A minibinder against a bacterial folate-pathway kinase

An arginine stands on a loop of 2-amino-4-hydroxy-6-hydroxymethyldihydropteridine pyrophosphokinase from Bacteroidales, offering a partner a charged tip and a long stem to lean against. The starting 81-residue minibinder lays its sheet across this arginine and a nearby helix. All structures and outcomes here come from calculation, with nothing measured in the laboratory.

Target: MAIVYLSLGSNLGDRHSLLSAALEMLQTRVGRLLTLSRFYETEPWGFESPHPFLNAVVALRSELKPQDILHITQAIERELGRTQKSNGGVYHDRPIDIDILLHSVYPKVQSPELELPHPQMWQRDFVRMPLSDVAPWLHPEAPTPNL

Starting binder: MSLKEIENYLKAMNGKNPMVRIIDGDIVLQIQSSYDSNKKKIYYIPFLTSEKAFPIKLVTSLKKGLRIYKALRDKAKELKQ

Backbone model:
Amino acid sequence: MAIVYLSLGSNLGDRHSLLSAALEMLQTRVGRLLTLSRFYETEPWGFESPHPFLNAVVALRSELKPQDILHITQAIERELGRTQKSNGGVYHDRPIDIDILLHSVYPKVQSPELELPHPQMWQRDFVRMPLSDVAPWLHPEAPTPNL
Amino acid sequence: MSLKEIENYLKAMNGKNPMVRIIDGDIVLQIQSSYDSNKKKIYYIPFLTSEKAFPIKLVTSLKKGLRIYKALRDKAKELKQ
Repeated sequence: MAIVYLSLGSNLGDRHSLLSAALEMLQTRVGRLLTLSRFYETEPWGFESPHPFLNAVVALRSELKPQDILHITQAIERELGRTQKSNGGVYHDRPIDIDILLHSVYPKVQSPELELPHPQMWQRDFVRMPLSDVAPWLHPEAPTPNL
Repeated sequence: MSLKEIENYLKAMNGKNPMVRIIDGDIVLQIQSSYDSNKKKIYYIPFLTSEKAFPIKLVTSLKKGLRIYKALRDKAKELKQ
């Protein structure tokens, strides 16, 4: 049994309903929800978008391997209306975006489609702030695999 | 916190990101407010237990949100016995 941390974001459509739907699908398909952060509204990163993001972090208990979780999160993103990933495009709207941050059983993953710990988790305030609601003991200077 | 204290807290924290959370063992019950993309105020009541997580309720009325929160708090007491 692993503790898995996921980051969720939405900046298009009914963001609150989309995050809530994604959380329900995650608990059905990935594992039991343990804790949930506040929902944080954040501005887009210095680029033109009239749509602020709504972000959260969730902790789950799961028996799944990181690769299986990734396939499920990608399926959820498609089902909830993620339209495309642009190659290098930073200006596309995202009805729902789900990133894997950490996995307690597979703490280090290095593959073309998945890297754990998530390489940007400590640089993104929209991840770091909600993560502190869920796992305040995690620190950027010496993040331990002991989750 | 009483329901009246929670109501006053959520009202007073307008423009902030307020949350009231109870953790009792593996039971987590939360009520929080936020704003949708049209700046309309909304409320969330997550309820997580050892067996399952209940659907996350989204409401636009504080009165309805507090009613749901109270019902789930009473249910949490029954689960703990």

Substitutions are always in the binder. The first mutant has S to K at position 37 and P to A at position 55, and computed binding falls steeply. The old residues only graze the target's R15 and E24, respectively. No reliable pose emerges, and such faint contacts do not explain why.

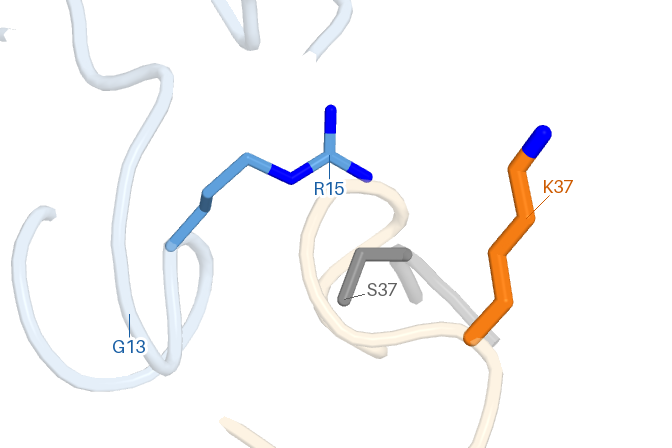
S to K at position 37, overlaid on the earlier pose near target G13 and R15, with the old side chain gray, the new one orange and target residues blue. Each close-up shows one of several predicted models, with close polar atoms joined by dashes; the description keeps to bonds found in a majority of the models.

With R to A at position 21, Y to G at 44 and A to L at 53, computed binding drops sharply and the pose is uncertain. Binder R21 hydrogen-bonds to the backbone of target D133, while binder Y44 rests on target H16 and F39. Removing both side chains plausibly costs polar and nonpolar contact together.

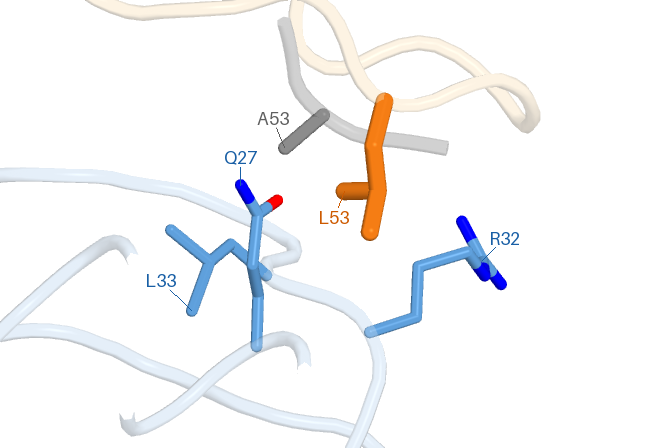
A to L at position 53, overlaid on the earlier pose near target Q27, R32 and L33.

Y to R at position 35, S to E at 37 and Y to H at 44 send computed binding far down, without a dependable pose. Histidine may cover target F39 less well than tyrosine, but two new charges also arrive near target R15, so the cause is unresolved.

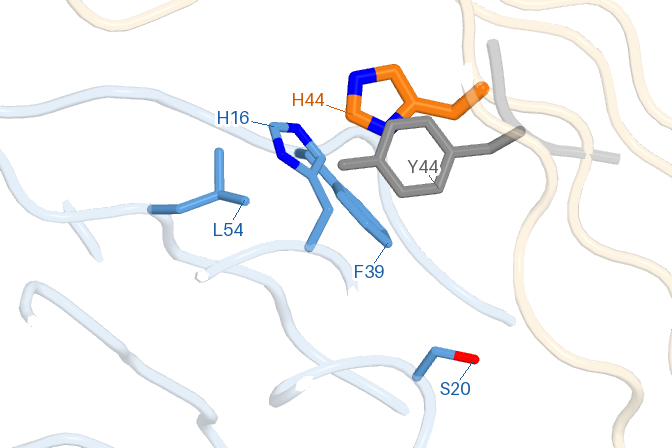
Y to H at position 44, with target H16, S20, F39 and L54.

The next mutant carries N to G at position 17 and S to G at 34. Computed binding is much lower, and the placement unclear. Binder N17 hydrogen-bonds at target R38 and F39, and binder S34 to target H16. Glycine cannot make side-chain bonds and may loosen the loop and strand.

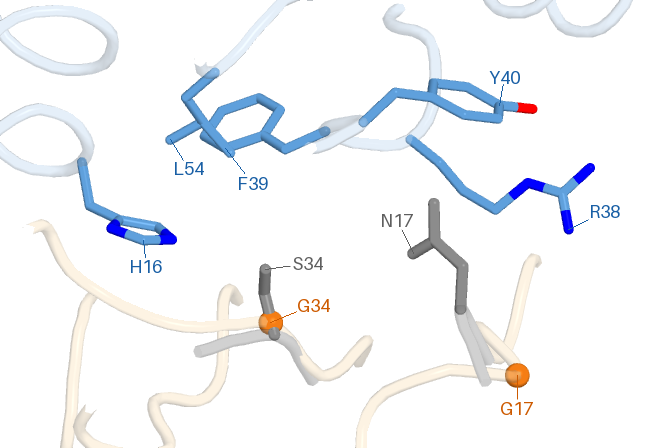
Glycines at positions 17 and 34, overlaid on the earlier pose near target H16, R38, F39, Y40 and L54.

Computed binding goes down with M to L at position 19, Q to H at 32 and K to G at 39. The first two original side chains lie against target R38, and their replacements may fit it less well, though no trustworthy pose shows this.

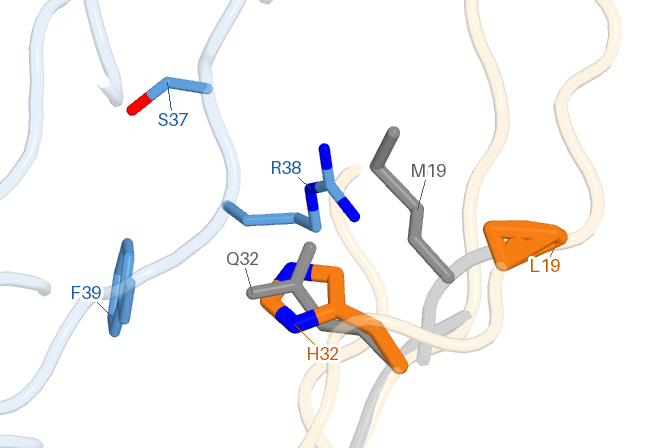
Q to H at position 32 and M to L at 19, overlaid on the earlier pose near target S37, R38 and F39.

M to W at position 19, L to A at 58 and L to V at 66 raise computed binding. Where methionine on the first strand meets only target R38, tryptophan spreads over target S37, R38 and D133. A flat ring suits an arginine and is the likeliest contributor, though it is not tested alone. Binder A58 still touches target H16, and V66 lies off the interface. Binder Q32 gains a hydrogen bond to the backbone of target F39, while binder N17 and R21 each lose one. All three substitutions carry forward.

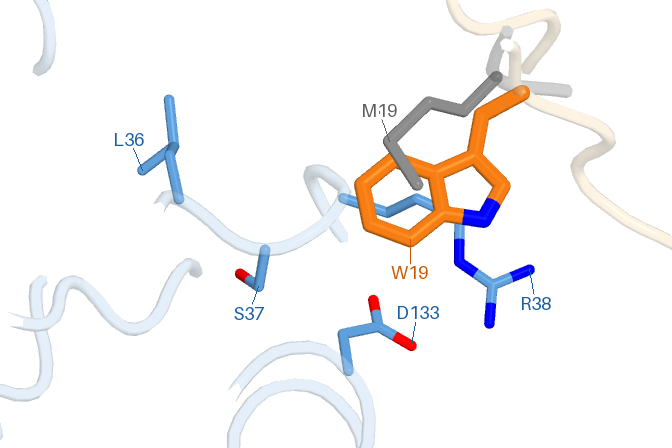
M to W at position 19, with target L36, S37, R38 and D133.

Against this best design so far, G to Q at position 25, Q to P at 32 and Y to Q at 35 lower computed binding greatly, leaving no credible pose. Proline cannot reproduce glutamine's bond to the backbone of target F39, and probably distorts the second strand.

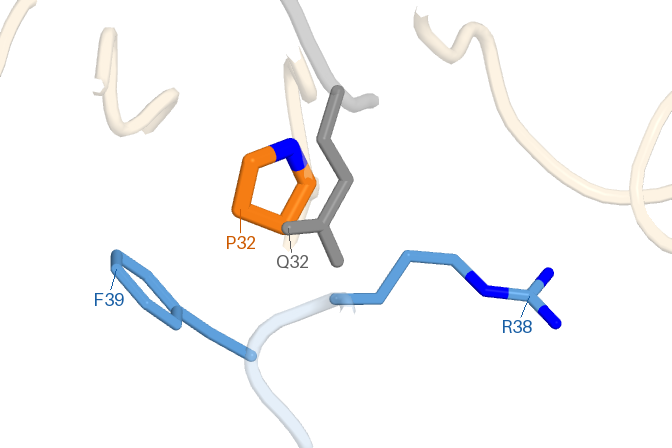
Q to P at position 32, overlaid on the earlier pose near target R38 and F39.

For Q to S at position 32, Y to L at 44 and P to L at 46, computed binding declines. Serine hardly reaches target R38 and loses the bond to target F39. Binder L44 keeps target H16 and F39 but gives up L54, and binder L46 keeps target L36 but gives up F39. Hydrogen bonds gained elsewhere apparently do not repay these losses.

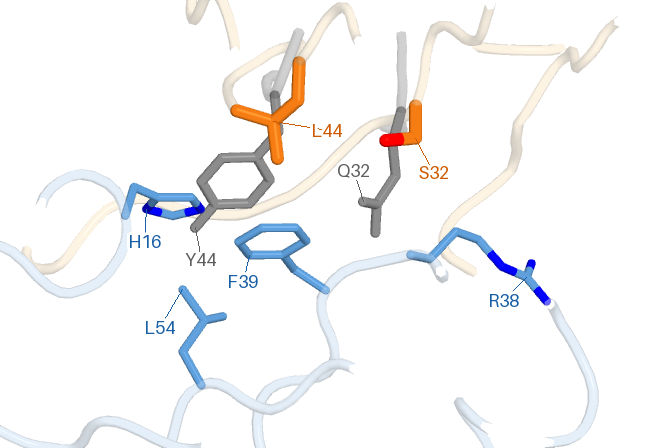
Y to L at position 44 and Q to S at 32, with target H16, R38, F39 and L54.

R to H at position 21, K to E at 52 and P to K at 55 bring a large fall in computed binding and an unsettled pose. In the best design so far, binder R21 hydrogen-bonds to target T35, which histidine may be too short to reach. The other two positions only skim the target's helix.

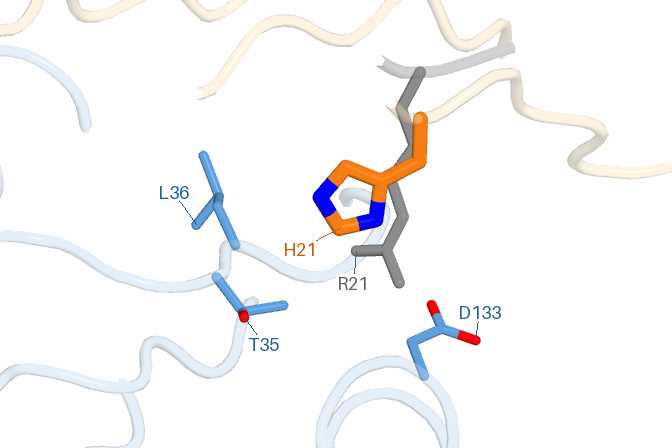
R to H at position 21, with target T35, L36 and D133.

Pairing R to Q at position 21 with D to Q at 26 also takes computed binding far down, with no reliable placement. Glutamine has neither arginine's reach toward target T35 nor the negative charge that binder D26 holds against target R32. Either could matter.

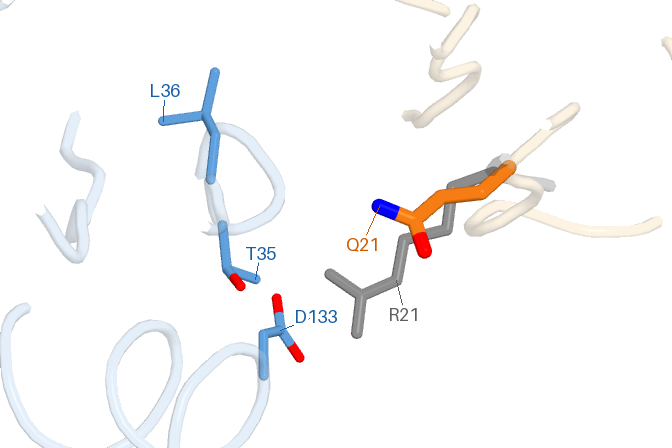
R to Q at position 21, with target T35, L36 and D133.

Another mutant combines R to Q at position 21, S to R at 37 and P to E at 46. Computed binding plunges and the pose is doubtful. Besides shortening position 21, this puts a charge where proline touches target L36 and F39, probably a poor setting for it.

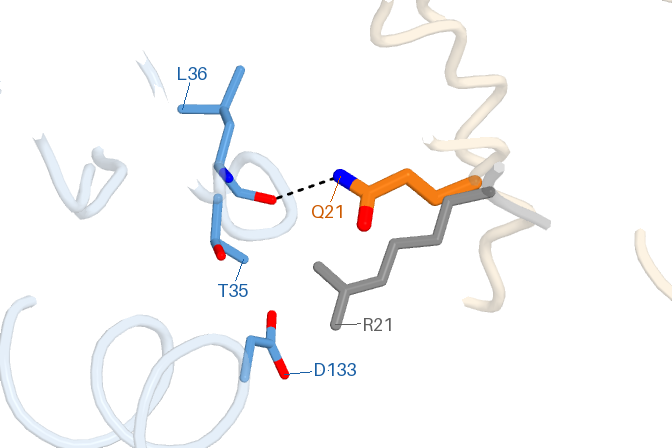
R to Q at position 21, with target T35, L36 and D133.

With K to A at position 11 and S to R at 37, computed binding rises greatly. Serine on this loop touches target P52 and bonds through its backbone to target E41. Arginine keeps the P52 contact and forms salt bridges with target E41 and E43. Since position 11 makes no steady contact, charge pairing is the probable cause, and the previous mutant's fall likely came from its other substitutions. The pose shifts: binder Y44 leaves target H16 and F39, while binder R21, Q30 and S34 regain hydrogen bonds to target D133, L36 and H16, respectively. Both substitutions stay.

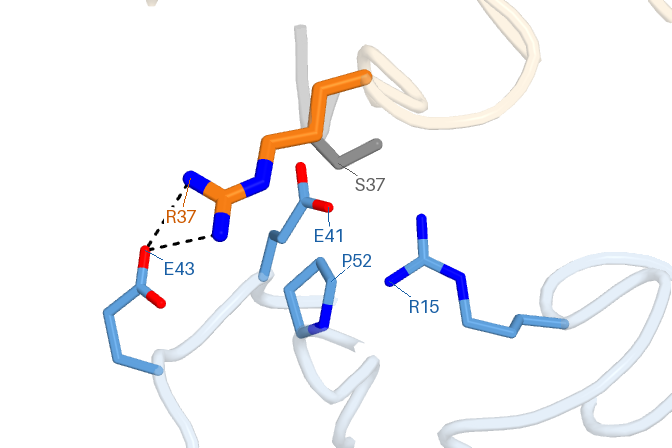
S to R at position 37, with target R15, E41, E43 and P52.

I to L at position 6 and I to R at 23 leave computed binding about level. Position 6 is off the interface, and the new arginine merely brushes target L34 and T35. Although binder R21 picks up a bond to target T35, neither substitution is retained.

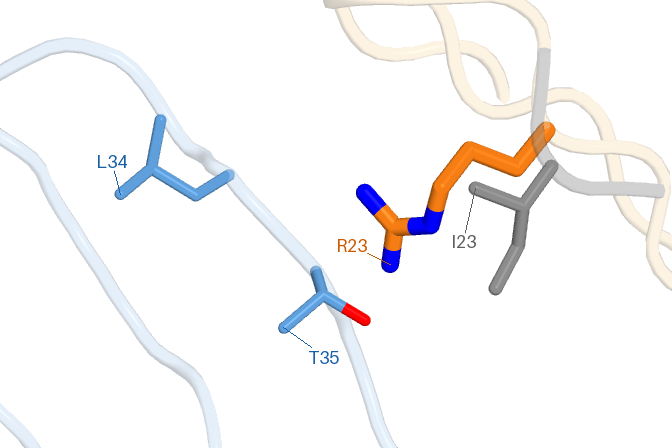
I to R at position 23, with target L34 and T35.

Computed binding sinks a long way with Y to T at position 35, F to Y at 47 and I to Q at 56, and no clear pose remains. Binder F47 rests on target L33 and L36, and binder I56 on target L23 and E24. Adding polar groups to these largely greasy contacts is a plausible cost.

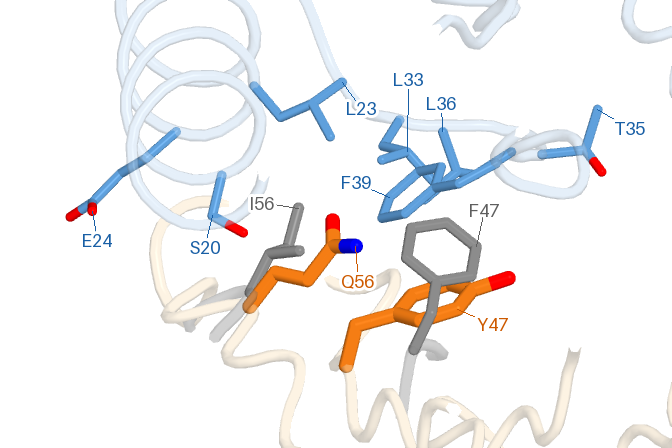
I to Q at position 56 and F to Y at 47, with target S20, L23, E24, L33, T35, L36 and F39.

N to K at position 17, R to M at 37 and E to D at 51 cut computed binding heavily. Methionine still touches target E41 but cannot form either salt bridge, and lysine loses the backbone bond to target R38. A new salt bridge from binder D51 to target R32 seems insufficient compensation.

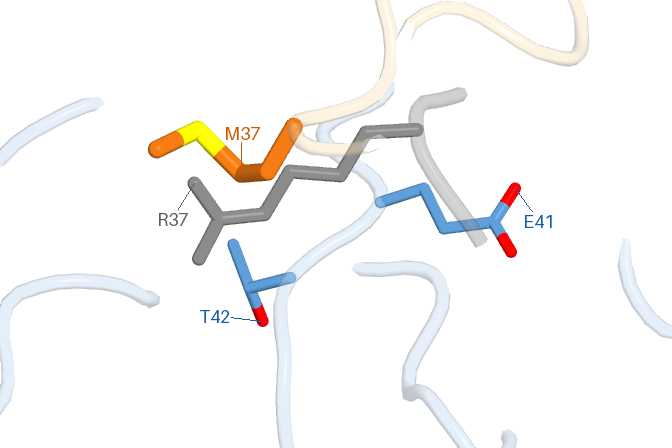
R to M at position 37, with the old binder overlaid on the new pose near target E41 and T42.

Given Q to A at position 30, F to D at 47 and K to A at 57, computed binding is far lower and the pose indeterminate. Alanine cannot make glutamine's bond to the backbone of target L36, and aspartate would set a charge against target L33 and L36 in place of a ring.

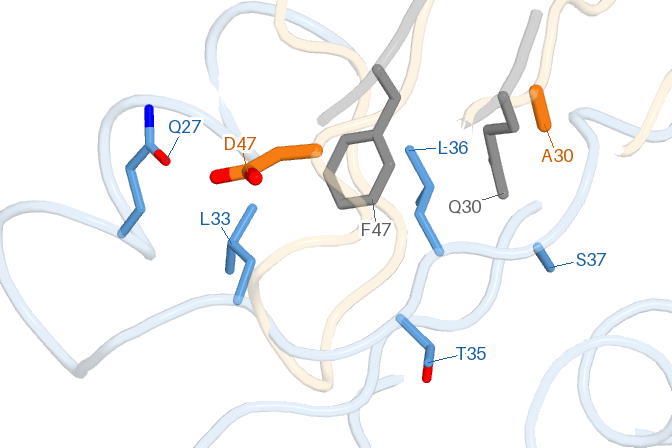
F to D at position 47 and Q to A at 30, overlaid on the earlier pose near target Q27, L33, T35, L36 and S37.

I to R at position 23, P to F at 55 and D to E at 74 move computed binding up. Arginine again just brushes target L34 and T35, and the other two make no steady contact. However, binder F54 now settles against target E24 and Q27, and binder R21 bonds to target T35. Because R23 brought no gain earlier, replacing proline may help indirectly by freeing the fourth strand, though nothing isolates this. All three are kept.

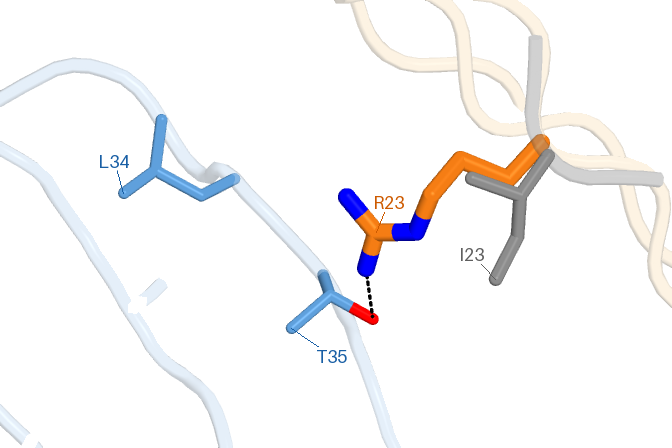
I to R at position 23, with target L34 and T35.

D to S at position 26 and S to G at 34 drive computed binding well down, without a convincing pose. Binder D26 now only skims target R32, whereas binder S34 both touches and hydrogen-bonds to target H16, making the lost serine the likelier cause.

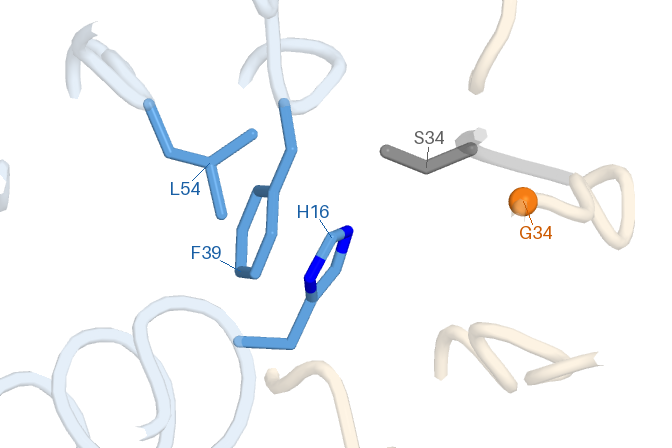
S to G at position 34, overlaid on the earlier pose near target H16, F39 and L54.

The best design overall carries A11, W19, R23, R37, F55, A58, V66 and E74. Its computed binding is far above that of the start, and its interface is predicted with confidence.

Final binder: MSLKEIENYLAAMNGKNPWVRIRDGDIVLQIQSSYDRNKKKIYYIPFLTSEKAFFIKAVTSLKKGVRIYKALREKAKELKQ

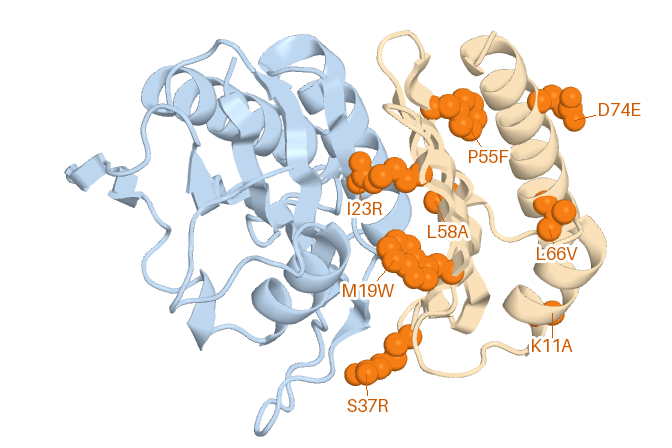
The whole final complex, with the target pale blue, the binder pale orange and side chains that differ from the start as orange spheres.

For this target, the predictions favor a broad aromatic side chain at binder position 19 against target R38, and arginine at binder position 37 facing target E41 and E43. They favor keeping the binder's hydrogen-bonding residues: N17 at target R38, R21 at target T35 and D133, Q30 and Q32 at the target's L36 and F39 backbone, and S34 at target H16. Nonpolar side chains suit binder positions 47, 54 and 56, which cover target L36, L33 and the helix around E24.

The predictions disfavor shortening the polar contact residues, introducing glycine or proline into the contacting strands, and placing polar or charged groups against the target's leucines. Because every mutant combines substitutions, these preferences remain inferences about each position.